User: The target is an ester cyclase from Halobacteria, possibly just one domain of it.

Target sequence: MTETNTAQSEQVARDFVAWENGDDSKIDVVSESLDMYNPGLPNGEAHHREEVAAYLYESRAAFPDAAFLIEEIVADDNVILAELTVRGTHQGEFKGIPPTGRRVEFGAMARYVVADGKVEECHVYYDTKTLANQLGLTFPTVLGQLPKLILRKLKAKL

Starting minibinder: SMTPKEQFRAARRRLVPEILEILRELFADIDVLPGGPYDPEFVAEVARKLRRLLDALFDALERVVP

Backbone model:
């Protein structure tokens, strides 16, 4: 019984990652009351499925080739832990920052809690400095990016 | 009517502050990213250096306006 529930919960989490990767047919595994904790979110958290989906749409607009790849997954009953590779190319506006054109690829850990065949809670952990470095937004690389980023912001205002 | 130099100066008076504001907006947006904010004094120093660069550039350009 526990092993069957574990396997079912693991598949729900895999389907949730597929939904995050753009497979809209998997929306039924996403709880309407989903709580997500992710350093990339405004204030680090989002609540309800609609708010999380809005974040994903914004992220996909900024990184059209975004992909979340499961490297390893471990499940125990209704709790699933996954190691992910996150990658994409910064080709659209992201949190007010014009596209840098830079590629990101970094490791993340995620914890999913499954109830009633749906992901109810998701916590994502990754090195936020790694992401900022890869986008070229840390010192001193940011200084070399300023002319391009200023020009793109100026053009957007015209 | 304004001369070409007067038109250049008017455009410069509008553009330089806008570029400096965009710089501040960029650092404020970067500050929202995880990994912590830039020191406000660092941002102010970058803004002062950019202002000096823009002034030198526009001074040089103005000399070739008819």
């Amino acid at each position: 019984m526990t092993e069957t529930n574990t396997a079912q919960s693991e598949q729900v989490a895999r389907d949730f990652v597929a939904w995050e990767n753009g497979d809209d047919s998997k929306i039924d595994v996403v709880s309407e009351s989903l709580d997500m904790y992710n350093p990339g979110l405004p204030n680090g958290e989002a609540h309800h499925r609609e708010e999380v989906a809005a974040y994903l749409y914004e992220s996909r607009a900024a990184f059209p080739d975004a992909a979340f790849l499961i490297e390893e997954i471990v499940a125990d009953d209704n709790v699933i832990l996954a190691e992910l590779t996150v990658r994409g190319t910064h080709q659209g506006e992201f949190k007010g920052i014009p596209p840098t054109g830079r590629r990101v690829e970094f490791g993340a850990m995620a914890r999913y809690v499954v109830a009633d065949g749906k992901v109810e809670e998701c916590h994502v952990y990754y090195d936020t400095k790694t992401l900022a470095n890869q986008l070229g937004l840390t010192f001193p690389t940011v200084l070399g990016q300023l002319p391009k980023l200023i020009l793109r912001k100026l053009k957007a205002k015209l | 009517s304004m001369t070409p130099k007067e038109q250049f100066r008017a455009a410069r008076r509008r553009l330089v502050p806008e570029i400096l504001e965009i710089l501040r907006e960029l650092f404020a947006d970067i500050d929202v990213l995880p990994g912590g904010p830039y020191d406000p004094e660092f941002v102010a120093e970058v803004a002062r250096k950019l202002r000096r660069l823009l002034d030198a550039l526009f001074d040089a350009l103005e000399r070739v306006v008819p």

All structures and binding outcomes here are computed predictions, with none measured in an assay.

The first replacement is binder tyrosine 38 to glutamine. This loop residue hydrogen-bonds to the backbone of the target's Leu137 and Phe139 and lies against Thr138 and Val142. Is the design predicted to bind less effectively?

Advisor: Yes, less effectively. Gln38 makes no lasting contact, although binder Val46 now reaches the target's Leu143. Glutamine can form hydrogen bonds, but probably lacks the reach and broad ring that let tyrosine bond and pack at once.

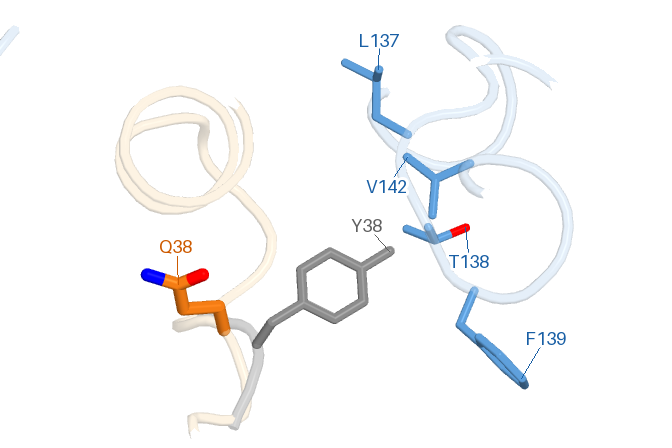
Tyrosine 38 to glutamine near target Leu137, Thr138, Phe139 and Val142, with the old side chain gray, the new one orange and target residues blue. Dashes in these pictures mark polar contacts in a single prediction; only those that persist from model to model count as bonds in the text.

User: Glu18, in the binder's first helix, rests against the target's Leu154. Predict which way glutamate 18 to aspartate shifts affinity.

Advisor: Neither way; predicted affinity is about unchanged. The shorter Asp18 loses touch with Leu154, suggesting that this contact contributes little. The starting design stays the best so far.

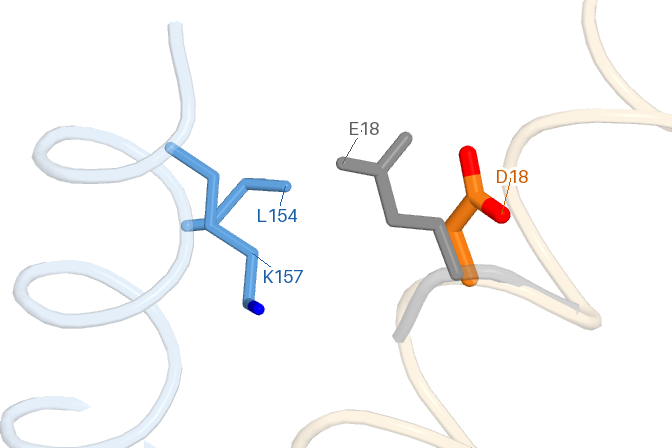
Glutamate 18 to aspartate, with target Leu154 and Lys157.

User: Binder Leu26, in the same helix, nestles against the target's Leu149, Ile150 and Lys153. With leucine 26 to glutamate, is predicted binding stronger or weaker?

Advisor: Much weaker. The binder can no longer be placed reliably, so its new contacts are unknown. Burying a charge against hydrophobic side chains is probably costly, even with a lysine nearby.

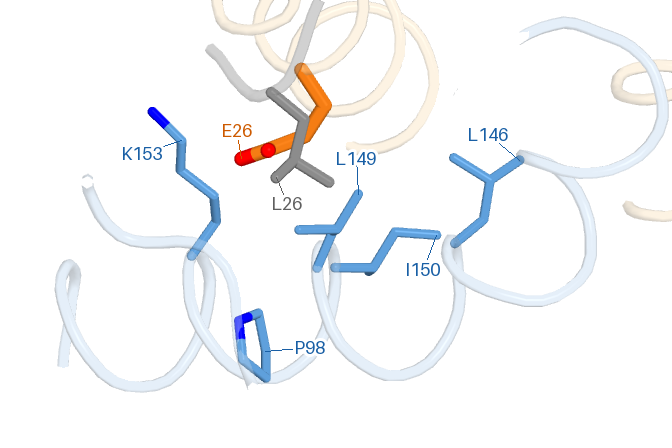
Leucine 26 to glutamate, with target Leu149, Ile150 and Lys153.

User: At that same spot, does leucine 26 to methionine make the binder less effective in the prediction?

Advisor: Yes, far less effective, again without a dependable bound structure. Methionine is hydrophobic, so charge cannot be the whole story. The site may need leucine's compact, branched shape, which a longer, flexible chain does not reproduce.

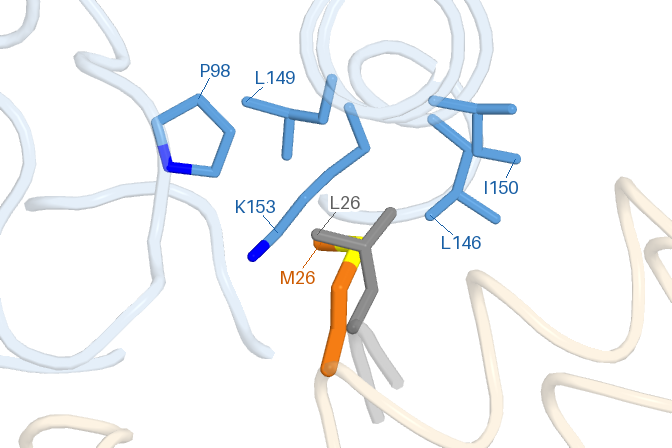
Leucine 26 to methionine, with target Leu149, Ile150 and Lys153.

User: Next come isoleucine 19 to glycine and leucine 33 to tyrosine together. Binder Ile19 only grazes the target's Ile150, while Leu33, late in the first helix, meets the target's loop residues Phe94, Lys95 and Ile97. Which way does predicted affinity move?

Advisor: Downward; affinity likely drops. Gly19 still grazes Ile150, but Tyr33 lies against the target's Ala132 instead of the loop. The ring may not fit leucine's place, and glycine may loosen the helix; their effects cannot be separated.

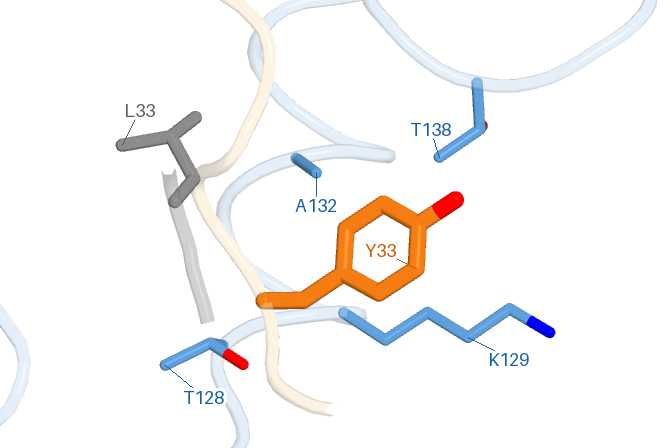
Leucine 33 to tyrosine, with the old binder laid onto the new pose and target Thr128, Lys129, Ala132 and Thr138 drawn.

User: Another design pairs leucine 23 to phenylalanine with leucine 33 to arginine. Binder Leu23 touches the target's Leu146 and Ile150, and Leu33 has those same loop contacts. Is modelled binding stronger or weaker?

Advisor: Much weaker, and no trustworthy arrangement of the complex emerges. Phenylalanine could crowd the target's helix, and arginine brings positive charge near Lys95 and a hydrophobic patch. Either or both could be responsible.

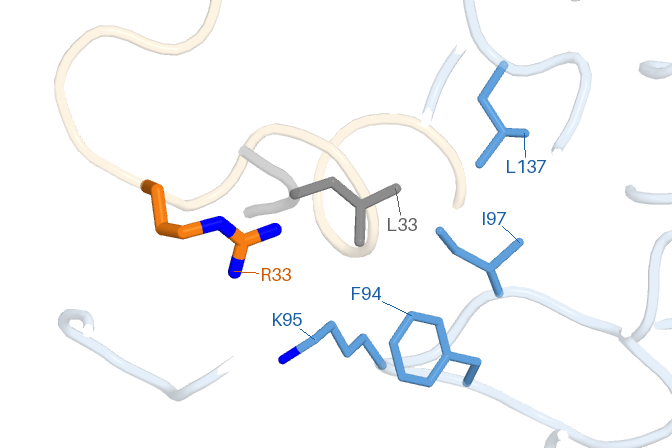
Leucine 33 to arginine, with the variant laid onto the earlier design's pose beside target Phe94, Lys95, Ile97 and Leu137.

User: Back at binder Leu26, beside the target's Leu149, Ile150 and Lys153, is leucine 26 to tryptophan expected to make binding less effective?

Advisor: Yes, far less effective. How the binder would sit is uncertain, but the large double ring is probably too bulky. Together with methionine, this suggests that being hydrophobic is not enough here.

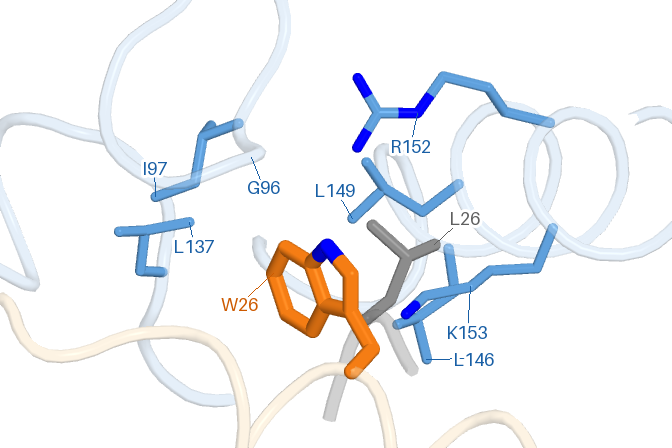
Leucine 26 to tryptophan, with target Ile97, Leu137, Leu146, Leu149 and Lys153.

User: Consider glutamate 18 to methionine with isoleucine 22 to valine. Binder Glu18 touches the target's Leu154, and Ile22 sits among Ile150, Lys153, Leu154 and Lys157. Predict the shift in affinity.

Advisor: Upward; affinity likely rises, and this becomes the best design so far. Met18 and Val22 keep the same partners, while binder Leu15 loses Leu154. Methionine may suit that leucine better than a charged group does, or valine may fit more easily, but neither can be credited alone.

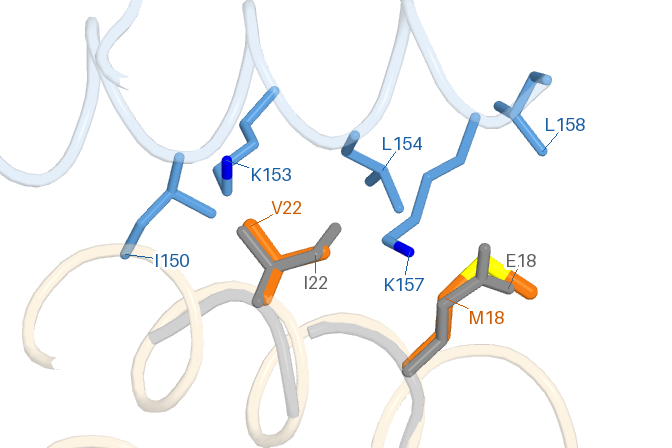
Glutamate 18 to methionine and isoleucine 22 to valine, with target Ile150, Lys153, Leu154, Lys157 and Leu158.

User: On that new background, Pro37 in the binder's loop has no consistent contact with the target. Does proline 37 to leucine give stronger or weaker predicted binding?

Advisor: Stronger, so Leu37 joins Met18 and Val22 in the best design so far. It reaches the target's Thr138, and binder Pro34 gains contacts with Lys129 and Ala132. The longer side chain and freer backbone plausibly let this region settle closer to the target.

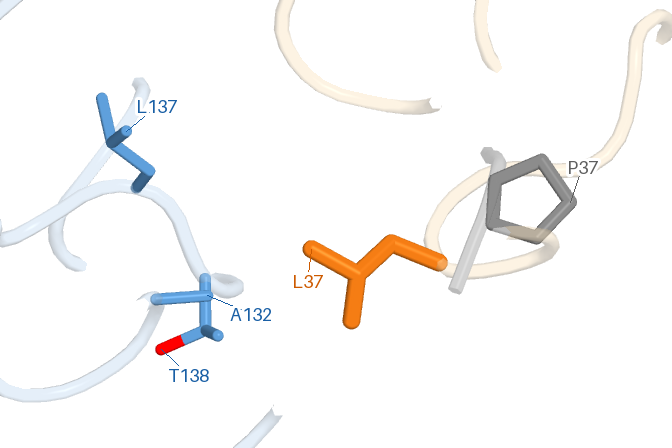
Proline 37 to leucine, with target Ala132, Leu137 and Thr138.

User: Phe42, in the binder's second helix, leans on the target's Phe139. Does phenylalanine 42 to valine leave the binder less effective, as modelled?

Advisor: Yes, less effective, so Phe42 stays. Valine seems too short to reach Phe139. Binder Tyr38 also loses its hydrogen bond to that residue, and Pro34 loses Lys129 and Ala132, so the ring may help position the neighboring stretch of the binder.

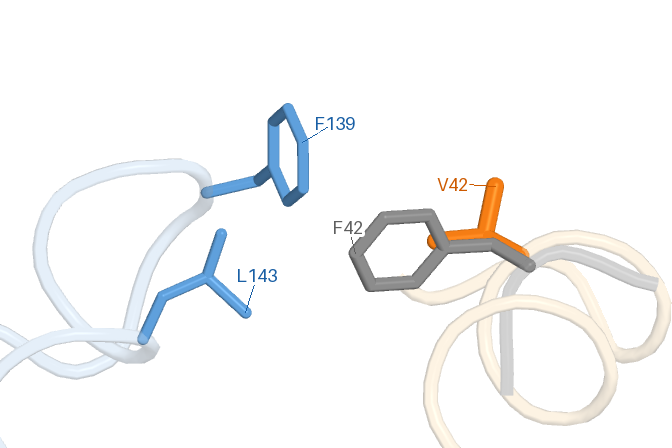
Phenylalanine 42 to valine, with target Phe139 and Leu143.

User: Pro34, at the end of the binder's first helix, touches the target's Thr128, Lys129 and Ala132. In which direction should proline 34 to glycine move predicted affinity?

Advisor: Upward, and Gly34 is carried into the best design so far. It trades those contacts for a backbone hydrogen bond to Thr128, while binder Tyr38 stops packing against the target's Phe139. Removing proline's ring frees the backbone nitrogen and relaxes the chain, which may make the new bond possible.

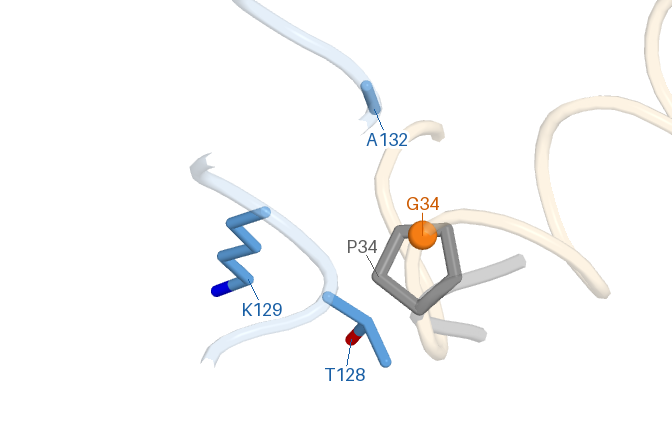
Proline 34 to glycine, with target Thr128, Lys129 and Ala132.

User: Binder Ile30, in the first helix, lies against the target's Ile97 and Leu137. Is isoleucine 30 to arginine predicted to be stronger or weaker?

Advisor: Much weaker, with no well-defined binding position. Isoleucine bridges two hydrophobic residues from separate target loops, and a long, charged side chain is probably hard to bury there.

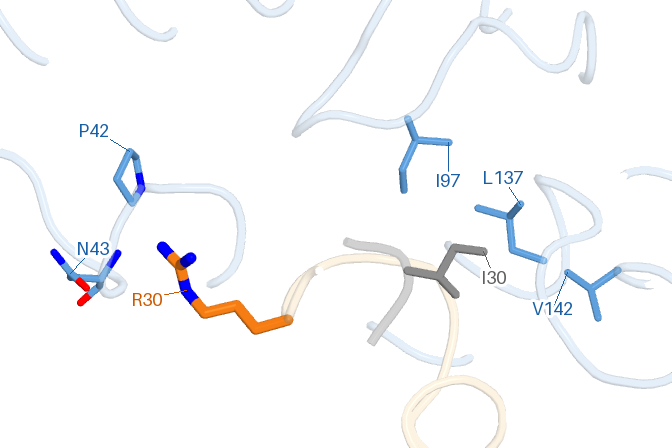
Isoleucine 30 to arginine, with the variant laid onto the earlier design's pose near target Ile97, Leu137 and Val142.

User: Phe27, on the same binder helix, covers the target's Val142 and Leu146. Is phenylalanine 27 to histidine expected to render the binder less effective?

Advisor: Yes, far less effective. His27 only brushes Leu146, and binder Tyr38 loses its hydrogen bond to the target's Phe139, although Ile19 gains a contact with Leu154. A smaller, polar ring probably covers this hydrophobic surface poorly.

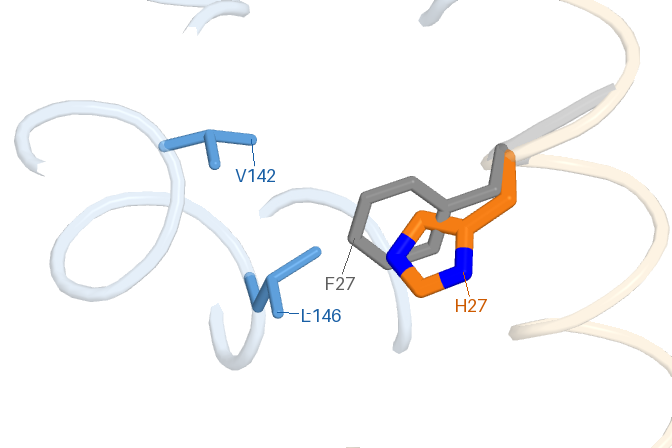
Phenylalanine 27 to histidine, with target Val142 and Leu146.

User: Now take phenylalanine 27 to aspartate with valine 32 to tyrosine. Binder Phe27 has those same two partners, and Val32 just skims the target's Lys95. Predict the direction of affinity.

Advisor: Downward; affinity likely drops sharply. Asp27 holds no contact, and Tyr32 merely grazes the target's Pro42. Binder Leu15 and Ile19 pick up the target's Leu154 and Glu25 packs against Lys153, but Leu23 loses Ile150, Leu33 loses Ile97, and Gly34 loses its hydrogen bond. Given the histidine result, losing Phe27 is a plausible cause, though Tyr32 may contribute.

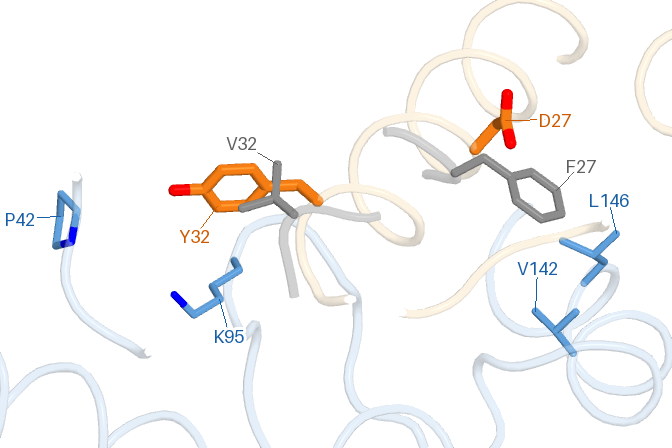
Phenylalanine 27 to aspartate and valine 32 to tyrosine, with target Pro42, Lys95, Val142 and Leu146.

User: In the best design so far, binder Leu26 touches the target's Leu149 and Lys153. With leucine 26 to alanine, is computed binding stronger or weaker?

Advisor: Weaker, though the drop is milder than those from the other replacements here, which were made on the starting design. Ala26 keeps only Lys153, and binder Phe27 loses the target's Val142, while Ile19 gains Leu154 and Leu33 gains Leu135. Leaving a gap seems to cost less than inserting a charged or ill-fitting side chain.

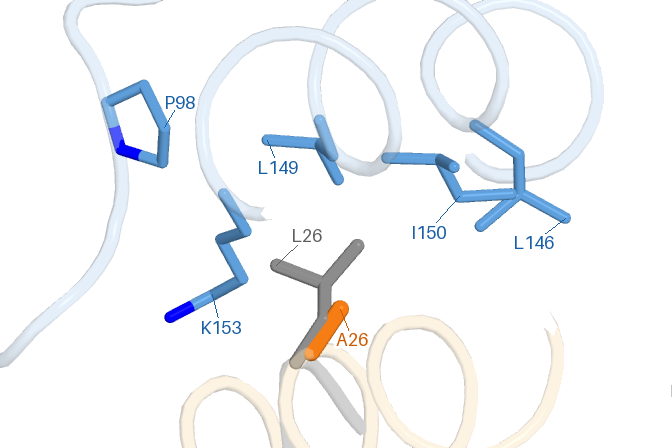
Leucine 26 to alanine, with target Leu149, Ile150 and Lys153.

User: Binder Met18 now lies against the target's Leu154 and Leu158. Does methionine 18 to alanine make predicted binding less effective?

Advisor: No; about equally effective, and Met18 is kept. Ala18 makes only a glancing contact with Leu154. As aspartate suggested, this position seems tolerant, which casts doubt on methionine's packing as the source of the earlier gain.

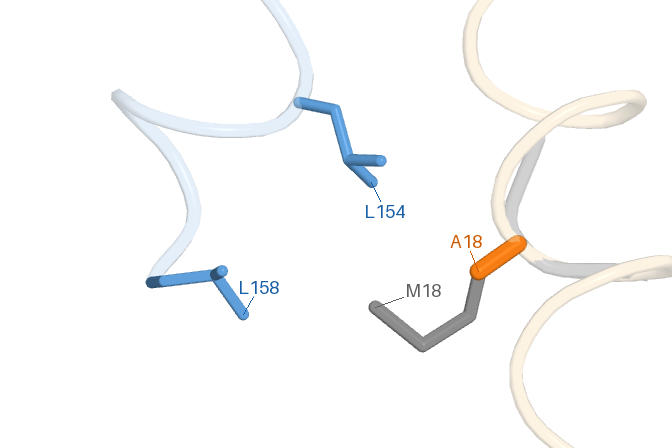
Methionine 18 to alanine, with target Leu154 and Leu158.

User: Val16, in the binder's first helix, makes no regular contact with the target. Predict how valine 16 to methionine shifts affinity.

Advisor: In neither direction; affinity is likely unchanged. Met16 does not engage the target either, probably because the position lies outside the interface. Val16 stays.

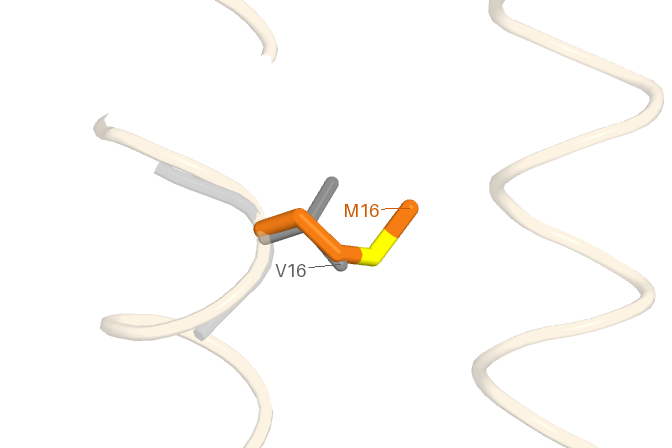
Valine 16 to methionine, with no target residue close enough to be drawn.

User: What about valine 22 to isoleucine with glycine 34 to serine? Binder Val22 touches the target's Ile150, Lys153, Leu154 and Lys157, and Gly34 bonds through its backbone to Thr128. Is predicted binding stronger or weaker?

Advisor: Neither; about equal, so the pair is not adopted. Ile22 keeps all four partners, and Ser34 keeps the hydrogen bond. Binder Leu15 regains the target's Leu154, while Ile30 loses Ile97. Both positions appear to accept either residue, unless opposite effects cancel. The contacts leave the earlier gain from positions 18 and 22 unexplained.

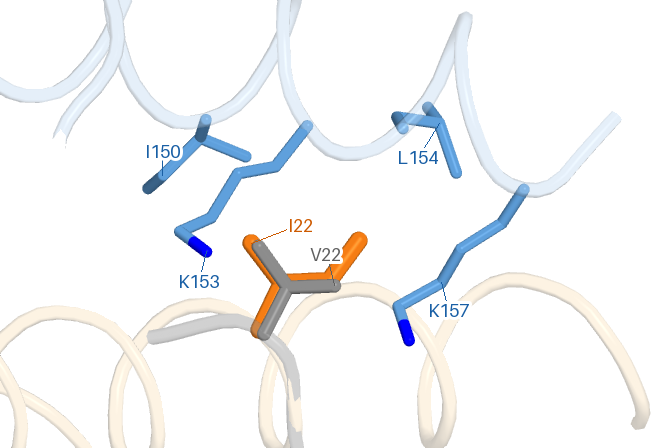
Valine 22 to isoleucine, with target Ile150, Lys153, Leu154 and Lys157.

User: Which design is best overall, and what does this target want from a binder?

Advisor: The best carries glutamate 18 to methionine, isoleucine 22 to valine, proline 34 to glycine and proline 37 to leucine. It is predicted to bind far better than the starting design, with a confidently modelled interface.

Final sequence: SMTPKEQFRAARRRLVPMILEVLRELFADIDVLGGGLYDPEFVAEVARKLRRLLDALFDALERVVP

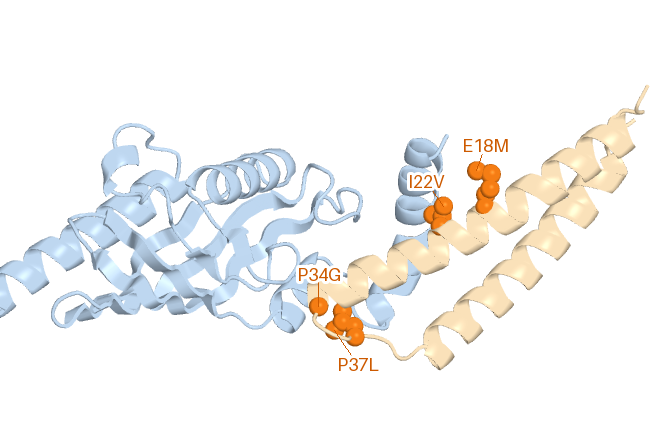
The whole final complex, with the target pale blue, the binder pale orange and side chains that differ from the start as orange spheres.

The predictions favor a closely fitted hydrophobic face on the binder's first helix. That means leucine at 26 against the target's Leu149 and Lys153, phenylalanine at 27 over Val142 and Leu146, and isoleucine at 30 between Ile97 and Leu137. Leucines at 23 and 33 also look worth keeping, though they were only replaced in paired designs, and valine or isoleucine serves at 22. Alongside, binder Glu25 and Asp29 form modelled salt bridges with the target's Lys157 and Lys153, whose importance is untested.

Further along the binder, the predictions favor a small residue at 34 whose backbone can bond to the target's Thr128, and leucine at 37, which touches Lys129 in the final model. They also favor two aromatic rings: Tyr38, bonding to the backbone of the target's Leu137 and Phe139, and Phe42, resting on Phe139. Binder positions 16 and 18 appear forgiving.

They argue against charged or polar side chains at binder positions 26, 27 and 30, changes of size or shape at 26, prolines at 34 and 37, and giving up the rings at 38 and 42.